The target is ribonuclease HII from Bacillota.

Target sequence: MKQNTDVQSLLTYEKYYLEKGCRYICGVDEVGRGPLAGPVTVCAVIMDLDKLVSGVNDSKKLTAKKREALYDKIIASAIDYKIVSLDNDVIDRINILAATKEAMKQAVCGLKVKPDVVLVDAVKLEIPYSVHSIIHGDALSYSIGAASILAKVYRDRLMDDYDKIFPEYGFSSNKGYGSAKHIAALKEFGPTPIHRKTFIKNFCSEE

Starting minibinder sequence: MTPEEYQRDARQATRRLFLAIQIRHELESLGDSPEDRREKRRLRRQLAEYERQQRAAIRRMRAYLASR

Co-folded model of the target and the binder:
């Protein structure tokens, strides 16, 4: 199936809201809820629907090389976007669900262009905008797909840079998820400053 | 270097990296107005200082790890 035809199939929600008179349709997605280390990262993006970016899809369906190539194209096409990361200390303080929602609120409210509607993947958000929570939204919405790519590339680049500081944990490969290498490094070397203390209790005893 | 000095360097290196990527992201959002160009210059100077401090910290940390 060609990438251009896949993009058109992802516009159902956007077309619906355009027909309702909305102009600025914002997609929101997060990455990094499950990892043992690093931040949760969220993007809010308002795409220019007259300048569709070919190949935009759910970030999980794309190779890392394809995501990197699309990152610059999405930013160039976007009317506005905002990326927010909340670090492991915030996640430990208020939990991962609350941190994710807070990052989403900050991303949407930090946009310079005010959205007419916010499309988000299966999350209830209390923000001063119209919100449409879409079950499987990352697979169904071009706008959420664009947000997912931006958030994923941003977070992956950060995790690649953390790998340069702490090469023993495999961050460039596992992106902070609990791979065998990551868990072995935790047991041998202990946690780094970017580890989520509340996620790693079973692997690192400090008592 | 002591283990405590290593941990301090590790915390500082991670903090500066987190801030540096935020600065790079903000630079991508700024335009070419006189105000934005002034802000870009300020952010680039801040970024350069963070990156210098980061390289120094990483060198010390890697030397410590190699010696143990």
């Amino acid at each position: 199936m060609k990438q251009n035809t896949d993009v058109q199939s992802l516009l159902t929600y956007e077309k619906y809201y355009l027909e309702k008179g909305c102009r600025y349709i914002c997609g929101v997605d997060e990455v990094g809820r499950g990892p043992l280390a690093g931040p949760v990262t969220v993007c809010a993006v308002i795409m220019d629907l007259d300048k569709l970016v070919s190949g935009v899809n759910d970030s999980k369906k794309l190779t890392a090389k394809k995501r990197e190539a699309l990152y610059d194209k999405i930013i160039a096409s976007a009317i506005d976007y905002k990326i927010v990361s909340l670090d492991n200390d915030v996640i430990d303080r208020i939990n991962i669900l609350a941190a994710t929602k807070e990052a989403m609120k900050q991303a949407v409210c930090g946009l310079k262009v005010k959205p007419d509607v916010v499309l988000v993947d299966a999350v209830k958000l209390e923000i001063p905008y119209s919100v449409h929570s879409i079950i499987h939204g990352d697979a169904l919405s071009y706008s959420i797909g664009a947000a997912s790519i931006l958030a994923k590339v941003y977070r992956d680049r950060l995790m690649d840079d953390y790998d340069k500081i702490f090469p023993e944990y495999g961050f460039s490969s596992n992106k902070g998820y609990g791979s065998a290498k990551h868990i072995a490094a935790l047991k041998e070397f202990g946690p780094t400053p970017i580890h989520r203390k509340t996620f790693i209790k079973n692997f690192c005893s400090e008592e | 270097m002591t283990p405590e000095e290593y941990q301090r360097d590790a915390r500082q290196a991670t903090r500066r990296l987190f801030l540096a990527i935020q600065i790079r992201h903000e630079l991508e959002s700024l335009g070419d107005s006189p105000e934005d160009r002034r802000e870009k210059r300020r952010l680039r100077r801040q970024l350069a200082e963070y990156e210098r401090q980061q390289r120094a910290a990483i060198r010390r940390m890697r030397a410590y790890l190699a010696s143990r």

The structures and binding effects described here may be plausible, but all were computed rather than measured.

## Mutant 1: Phe18→Ile

Phe18→Ile, in the binder's first helix, gave a large predicted gain over the starting design and became the parent for the next mutants. The phenylalanine had rested against target Pro39, Ser85, Asp87 and Leu158, whereas isoleucine only grazed target Tyr162. Binder Thr14 also lost target Phe166, Pro193 and Ile194.

Near the binder's C-terminus, however, Leu65 now met target Phe189, and Arg68 hydrogen-bonded to the backbone of target Glu188. The benefit may have come from how the whole binder settled, since the local contacts do not explain it.

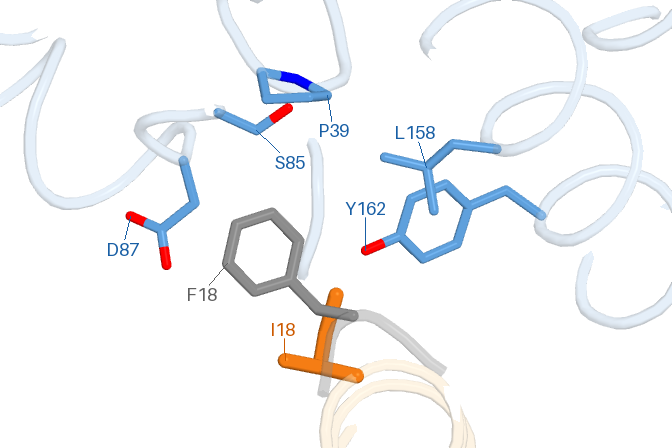
Phe18→Ile, with the old side chain in gray, the new one in orange, and target Pro39, Ser85, Asp87, Leu158 and Tyr162 in blue. Dashes in these pictures mark polar contacts in a single prediction; the description keeps to bonds found in a majority of the models.

## Mutant 2: Ile58→Phe

Predicted binding was greatly reduced by Ile58→Phe in the second helix, so the parent was kept. The isoleucine had leaned on Ile165 in a target helix, and the mutant could not be placed reliably. A rigid aromatic ring may fit poorly where two aliphatic side chains had met.

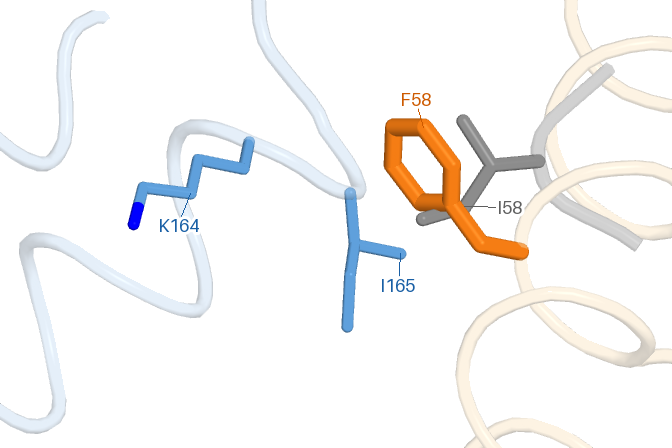
Ile58→Phe beside target Lys164 and Ile165.

## Mutant 3: Ala10→Phe and Thr14→Met

The calculation strongly disfavored Ala10→Phe with Thr14→Met, both in the first helix. Alanine had nestled against target Phe166 and Pro193, but phenylalanine found no stable partner. Binder position 14 switched from target Tyr162 to Phe166.

The binder shifted, and its Arg11, Ala13 and Met61 lost target Pro193, Ile165 and Phe166, respectively. The added bulk probably disturbed a close fit, though neither mutation can be blamed alone.

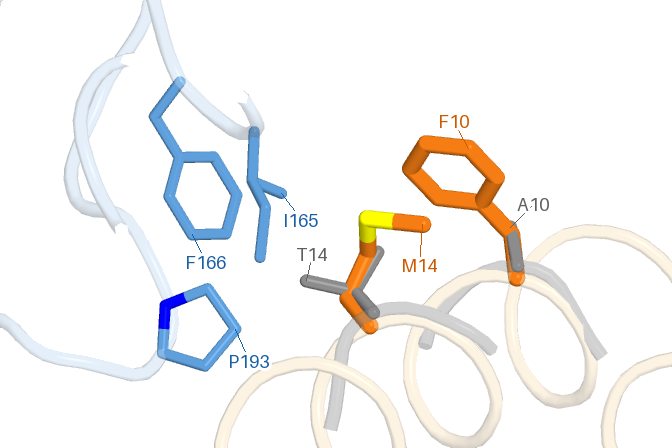
Ala10→Phe and Thr14→Met near target Ile165, Phe166 and Pro193, with the old binder overlaid on the new pose.

## Mutant 4: Ile21→Val and Gln54→Tyr

Combining Ile21→Val in the first helix with Gln54→Tyr in the second produced a large predicted loss. Binder Ile21 had lightly brushed target Tyr154 and Leu158, as binder Gln54 had target Ile165. Valine shortens an already marginal reach and tyrosine adds a bulky ring, but without a dependable model of the complex the cause stayed open.

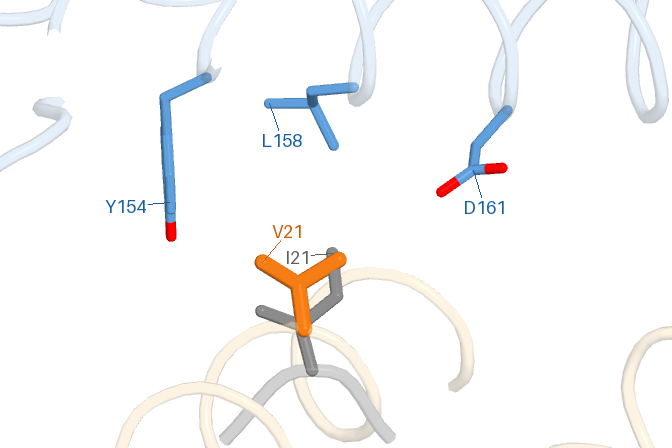
Ile21→Val with target Tyr154, Leu158 and Asp161.

## Mutant 5: Arg11→Met and Ala13→Leu

With Arg11→Met and Ala13→Leu in the first helix, the modelled interaction got much weaker. The arginine had lain against target Pro193 and the alanine against target Ile165; the mutant had no convincing placement. Leucine might crowd a spot where a methyl group already reached the target, although this pair alone could not separate the two effects.

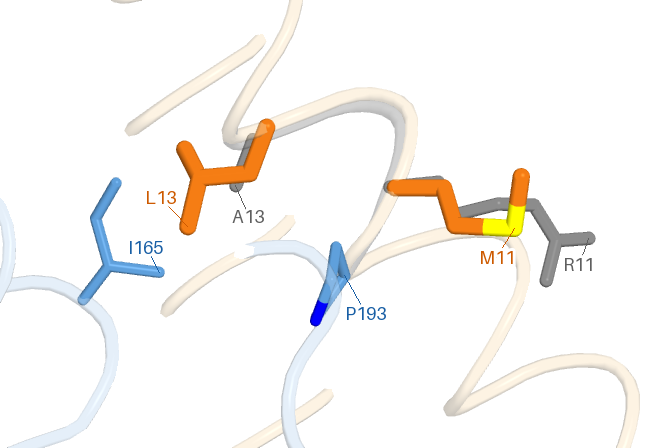
Arg11→Met and Ala13→Leu, superimposed on the parent's pose, beside target Ile165 and Pro193.

## Mutant 6: Ala10→Phe and Leu65→Phe

Ala10→Phe together with Leu65→Phe was predicted to be very harmful. In the parent, Ala10 sat against target Phe166 and Pro193, while Leu65, late in the second helix, met target Glu168 and Phe189. No trustworthy arrangement emerged for the mutant. Both designs carrying Phe10 fared badly, which suggests limited room there, but each also had another mutation.

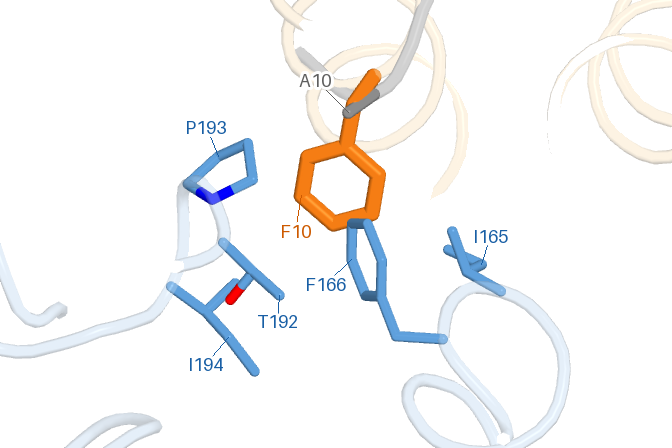
Ala10→Phe, overlaid on the parent's pose, among target Ile165, Phe166, Thr192, Pro193 and Ile194.

## Mutant 7: Gln7→Glu and Leu65→Ala

A large predicted loss followed Gln7→Glu and Leu65→Ala. Early in the first helix, Gln7 had only skimmed target Pro191, and glutamate made no lasting contact. Alanine gave up the leucine's packing with target Glu168 and Phe189, and binder Arg68 lost its hydrogen bond to target Glu188. The binder's C-terminal end may have loosened, though the new negative charge could also have mattered.

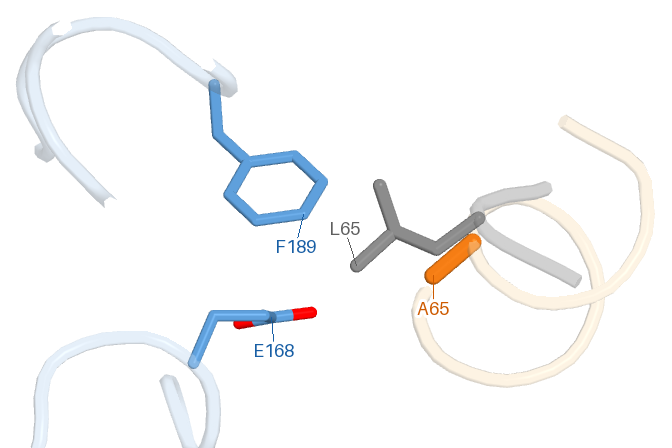
Leu65→Ala opposite target Glu168 and Phe189.

## Mutant 8: His25→Tyr and Ile58→Trp

His25→Tyr plus Ile58→Trp sharply reduced predicted binding. The histidine, in the first helix, had contacted target Tyr154, and the isoleucine target Ile165. The mutant's position was too uncertain to assign new contacts. Given the result with phenylalanine at binder position 58, the still larger tryptophan was the likelier cause.

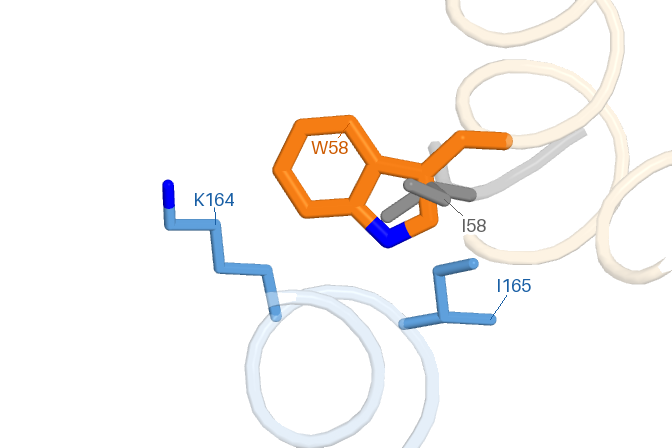
Ile58→Trp next to target Lys164 and Ile165.

## Mutant 9: Ile21→Arg and Arg68→His

Ile21→Arg with Arg68→His was disfavored by the calculation. Where isoleucine had just reached target Tyr154 and Leu158, arginine packed against Leu158 and formed a salt bridge with target Asp161. At the binder's tail, histidine lost both the hydrogen bond to the target Glu188 backbone and the contact with target Phe189. The new salt bridge apparently did not offset those losses, or the cost of placing a charge beside a hydrophobic patch.

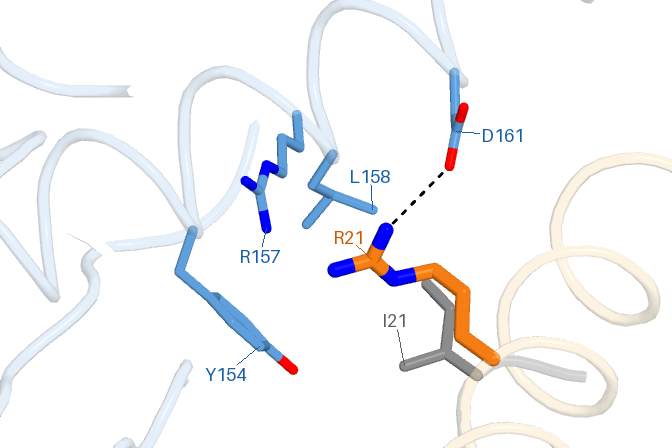
Ile21→Arg with target Tyr154, Arg157, Leu158 and Asp161.

## Mutant 10: Thr14→Ala and Leu17→Ala

Predicted binding was improved by Thr14→Ala and Leu17→Ala, and this mutant replaced mutant 1 as the parent. Threonine had pressed on target Tyr162, whereas Ala14 lightly touched target Tyr162, Ile165, Phe166, Pro193 and Ile194. Leucine had spanned target Asp161, Tyr162 and Ile165, of which Ala17 kept only Tyr162.

One turn along, binder Ile21 now packed against target Tyr154, Arg157 and Leu158, although binder Leu65 lost target Phe189 and binder Arg68 lost its hydrogen bond. Alanine is small and favors helices, so the pair may have let the first helix seat more closely.

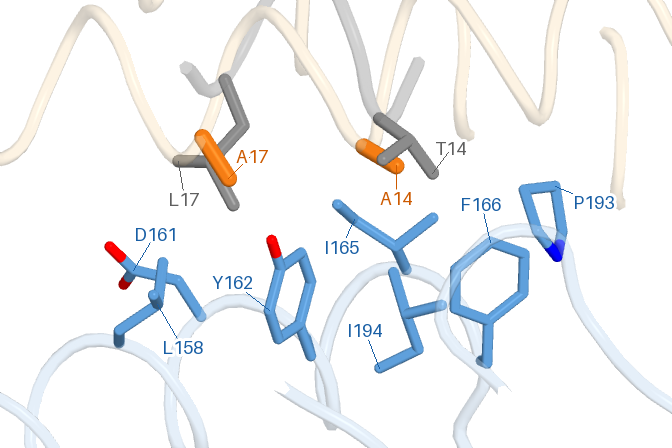
Thr14→Ala and Leu17→Ala facing target Leu158, Asp161, Tyr162, Ile165, Phe166, Pro193 and Ile194.

## Mutant 11: Arg11→Met

On its own, Arg11→Met was predicted to be harmless, with no clear gain, and it was not carried forward. Both side chains lay against target Pro193, so this contact seems to need a long nonpolar stretch more than a charge. That points toward Ala13→Leu as the problem in mutant 5, although the parents differed.

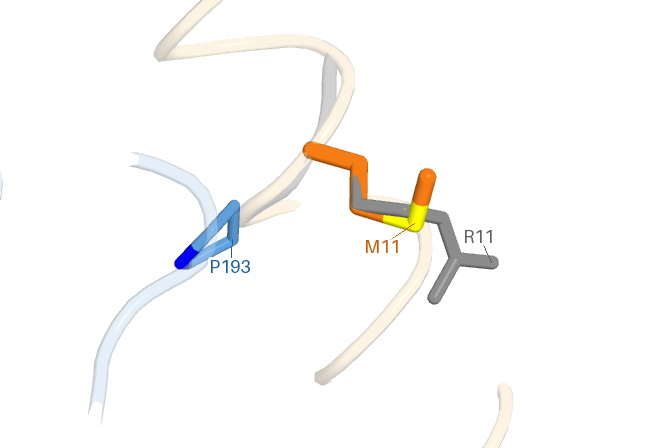
Arg11→Met beside target Pro193.

## Mutant 12: Ile18→Phe and Ile21→Met

Ile18→Phe and Ile21→Met made the modelled interaction stronger, and both were kept in the new parent. Binder Ile18 had only grazed target Asp87, Leu158 and Tyr162, while the restored phenylalanine packed against target Ser85 and Asp87. Methionine retained the isoleucine's partners, target Tyr154, Arg157 and Leu158.

Farther along, binder Gln22 gained a backbone hydrogen bond to target Tyr154. Binder His25 met target Lys82 and traded its hydrogen bond with target Tyr71 for one with the backbone of target Ile83. Binder Glu28 lost a salt bridge to target Arg157.

Flexible, unbranched methionine may have helped the helix settle toward the target strand, but neither mutation was isolated here. Since removing Phe18 had been favored in mutant 1, its value probably depends on its neighbors.

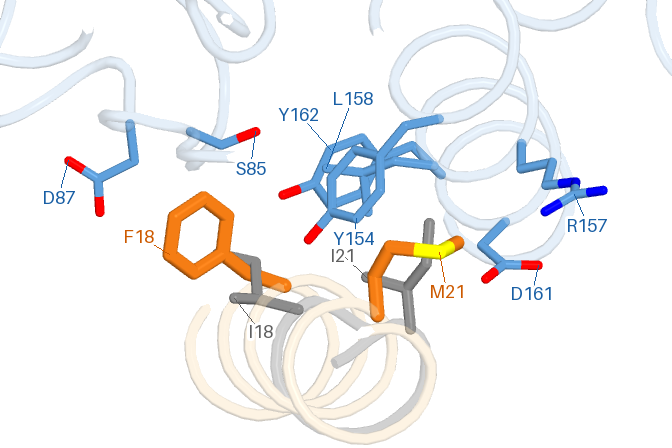
Ile18→Phe and Ile21→Met with target Ser85, Asp87, Tyr154, Arg157, Leu158, Asp161 and Tyr162.

## Mutant 13: Ala14→Met and Glu28→Trp

The first-helix pair Ala14→Met and Glu28→Trp brought a predicted loss. Methionine turned alanine's light touches on target Tyr162, Pro193 and Ile194 into fuller packing. Glutamate had hydrogen-bonded to target Tyr71 and Tyr81 and touched Ile75, whereas tryptophan lay against target Asp72 and Ile75 without those bonds.

Binder His25 also swung back to target Tyr71, giving up Lys82 and the Ile83 backbone bond. Lost polar pairing, crowding at binder position 14, or both could be responsible.

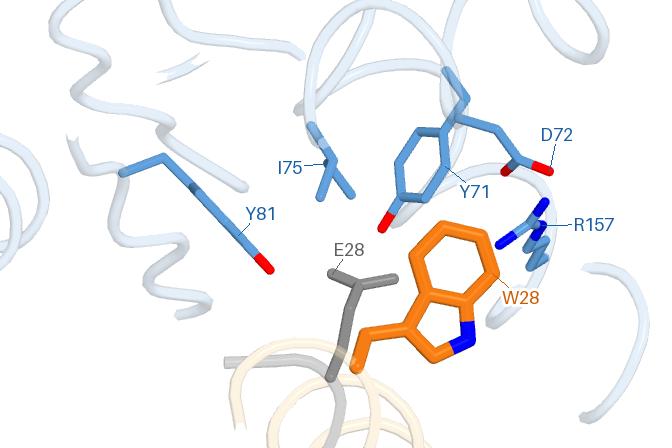
Glu28→Trp among target Tyr71, Asp72, Ile75, Tyr81 and Arg157.

## Mutant 14: His25→Tyr

His25→Tyr left predicted binding essentially unchanged, and the parent kept its histidine. Tyrosine preserved the packing with target Tyr81, Ile83 and Tyr154 and the Ile83 backbone hydrogen bond, but not the Lys82 contact. Binder Glu28 exchanged target Tyr81 for a salt bridge with target Arg157. Either polar ring seemed adequate, adding to the suspicion that tryptophan caused the trouble in mutant 8.

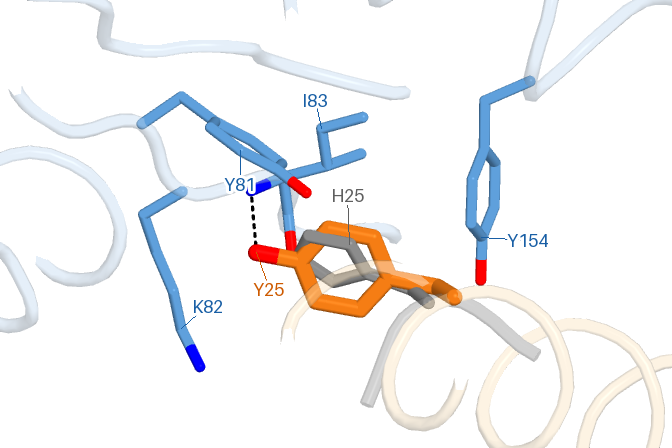
His25→Tyr alongside target Tyr81, Lys82, Ile83 and Tyr154.

## Mutant 15: Ile58→Lys

The modelled interaction got weaker with Ile58→Lys, so it was not kept. Isoleucine had packed against target Lys164 and Ile165, but lysine merely brushed Lys164. Binder Met61 also lost target Ile165, and binder Glu28 moved from target Tyr81 to Arg157. The likely cost was poorer hydrophobic cover of Ile165, perhaps with repulsion between the lysines.

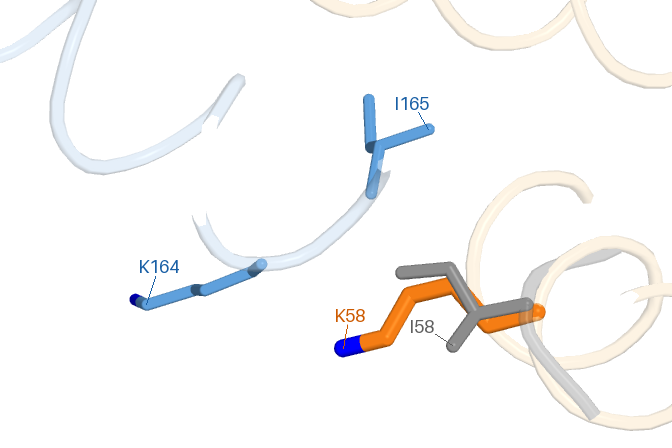
Ile58→Lys near target Lys164 and Ile165.

## The resulting design

Mutant 12 was the best overall, with a large predicted gain over the start. It differed from the starting design by Thr14→Ala, Leu17→Ala and Ile21→Met.

Final sequence: MTPEEYQRDARQAARRAFLAMQIRHELESLGDSPEDRREKRRLRRQLAEYERQQRAAIRRMRAYLASR

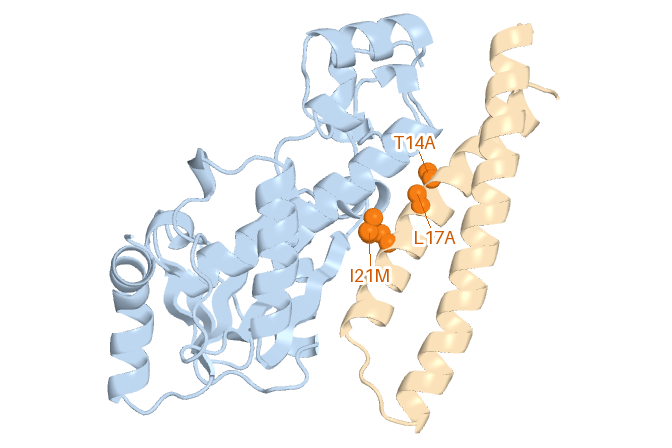
The whole final complex, with the target in pale blue, the binder in pale orange, and side chains that differ from the start as orange spheres.

## What this target wants

The predictions favor a first helix with small side chains facing target Tyr162, Ile165, Phe166 and Pro193: alanine at binder positions 10, 13, 14 and 17, though that evidence came from paired mutations. Binder position 11 accepted either arginine or methionine. With those alanines in place, Phe18 and Met21 were favored together, the ring against target Ser85 and Asp87 and the flexible chain across target Tyr154, Arg157 and Leu158.

Polar contacts surrounded this packing. The models favor a hydrogen-bonding ring, histidine or tyrosine, at binder position 25 for the target Ile83 backbone, and retained Glu28 for target Tyr71 and Tyr81. Binder Arg15 and Arg24 formed salt bridges with target Asp87 and Asp161, respectively, although neither was varied.

On the second helix, the predictions favor compact, aliphatic Ile58 against target Lys164 and Ile165. Beside it, binder Met61 covered target Ile165 and Phe166, and binder Arg62 hydrogen-bonded to the target backbone at Lys164 and Ile165. The clearest changes to avoid are an aromatic ring or lysine at binder position 58. With less certainty, the predictions also argue against bulk at positions 10, 13 and 14, valine or arginine at 21, and tryptophan at 28.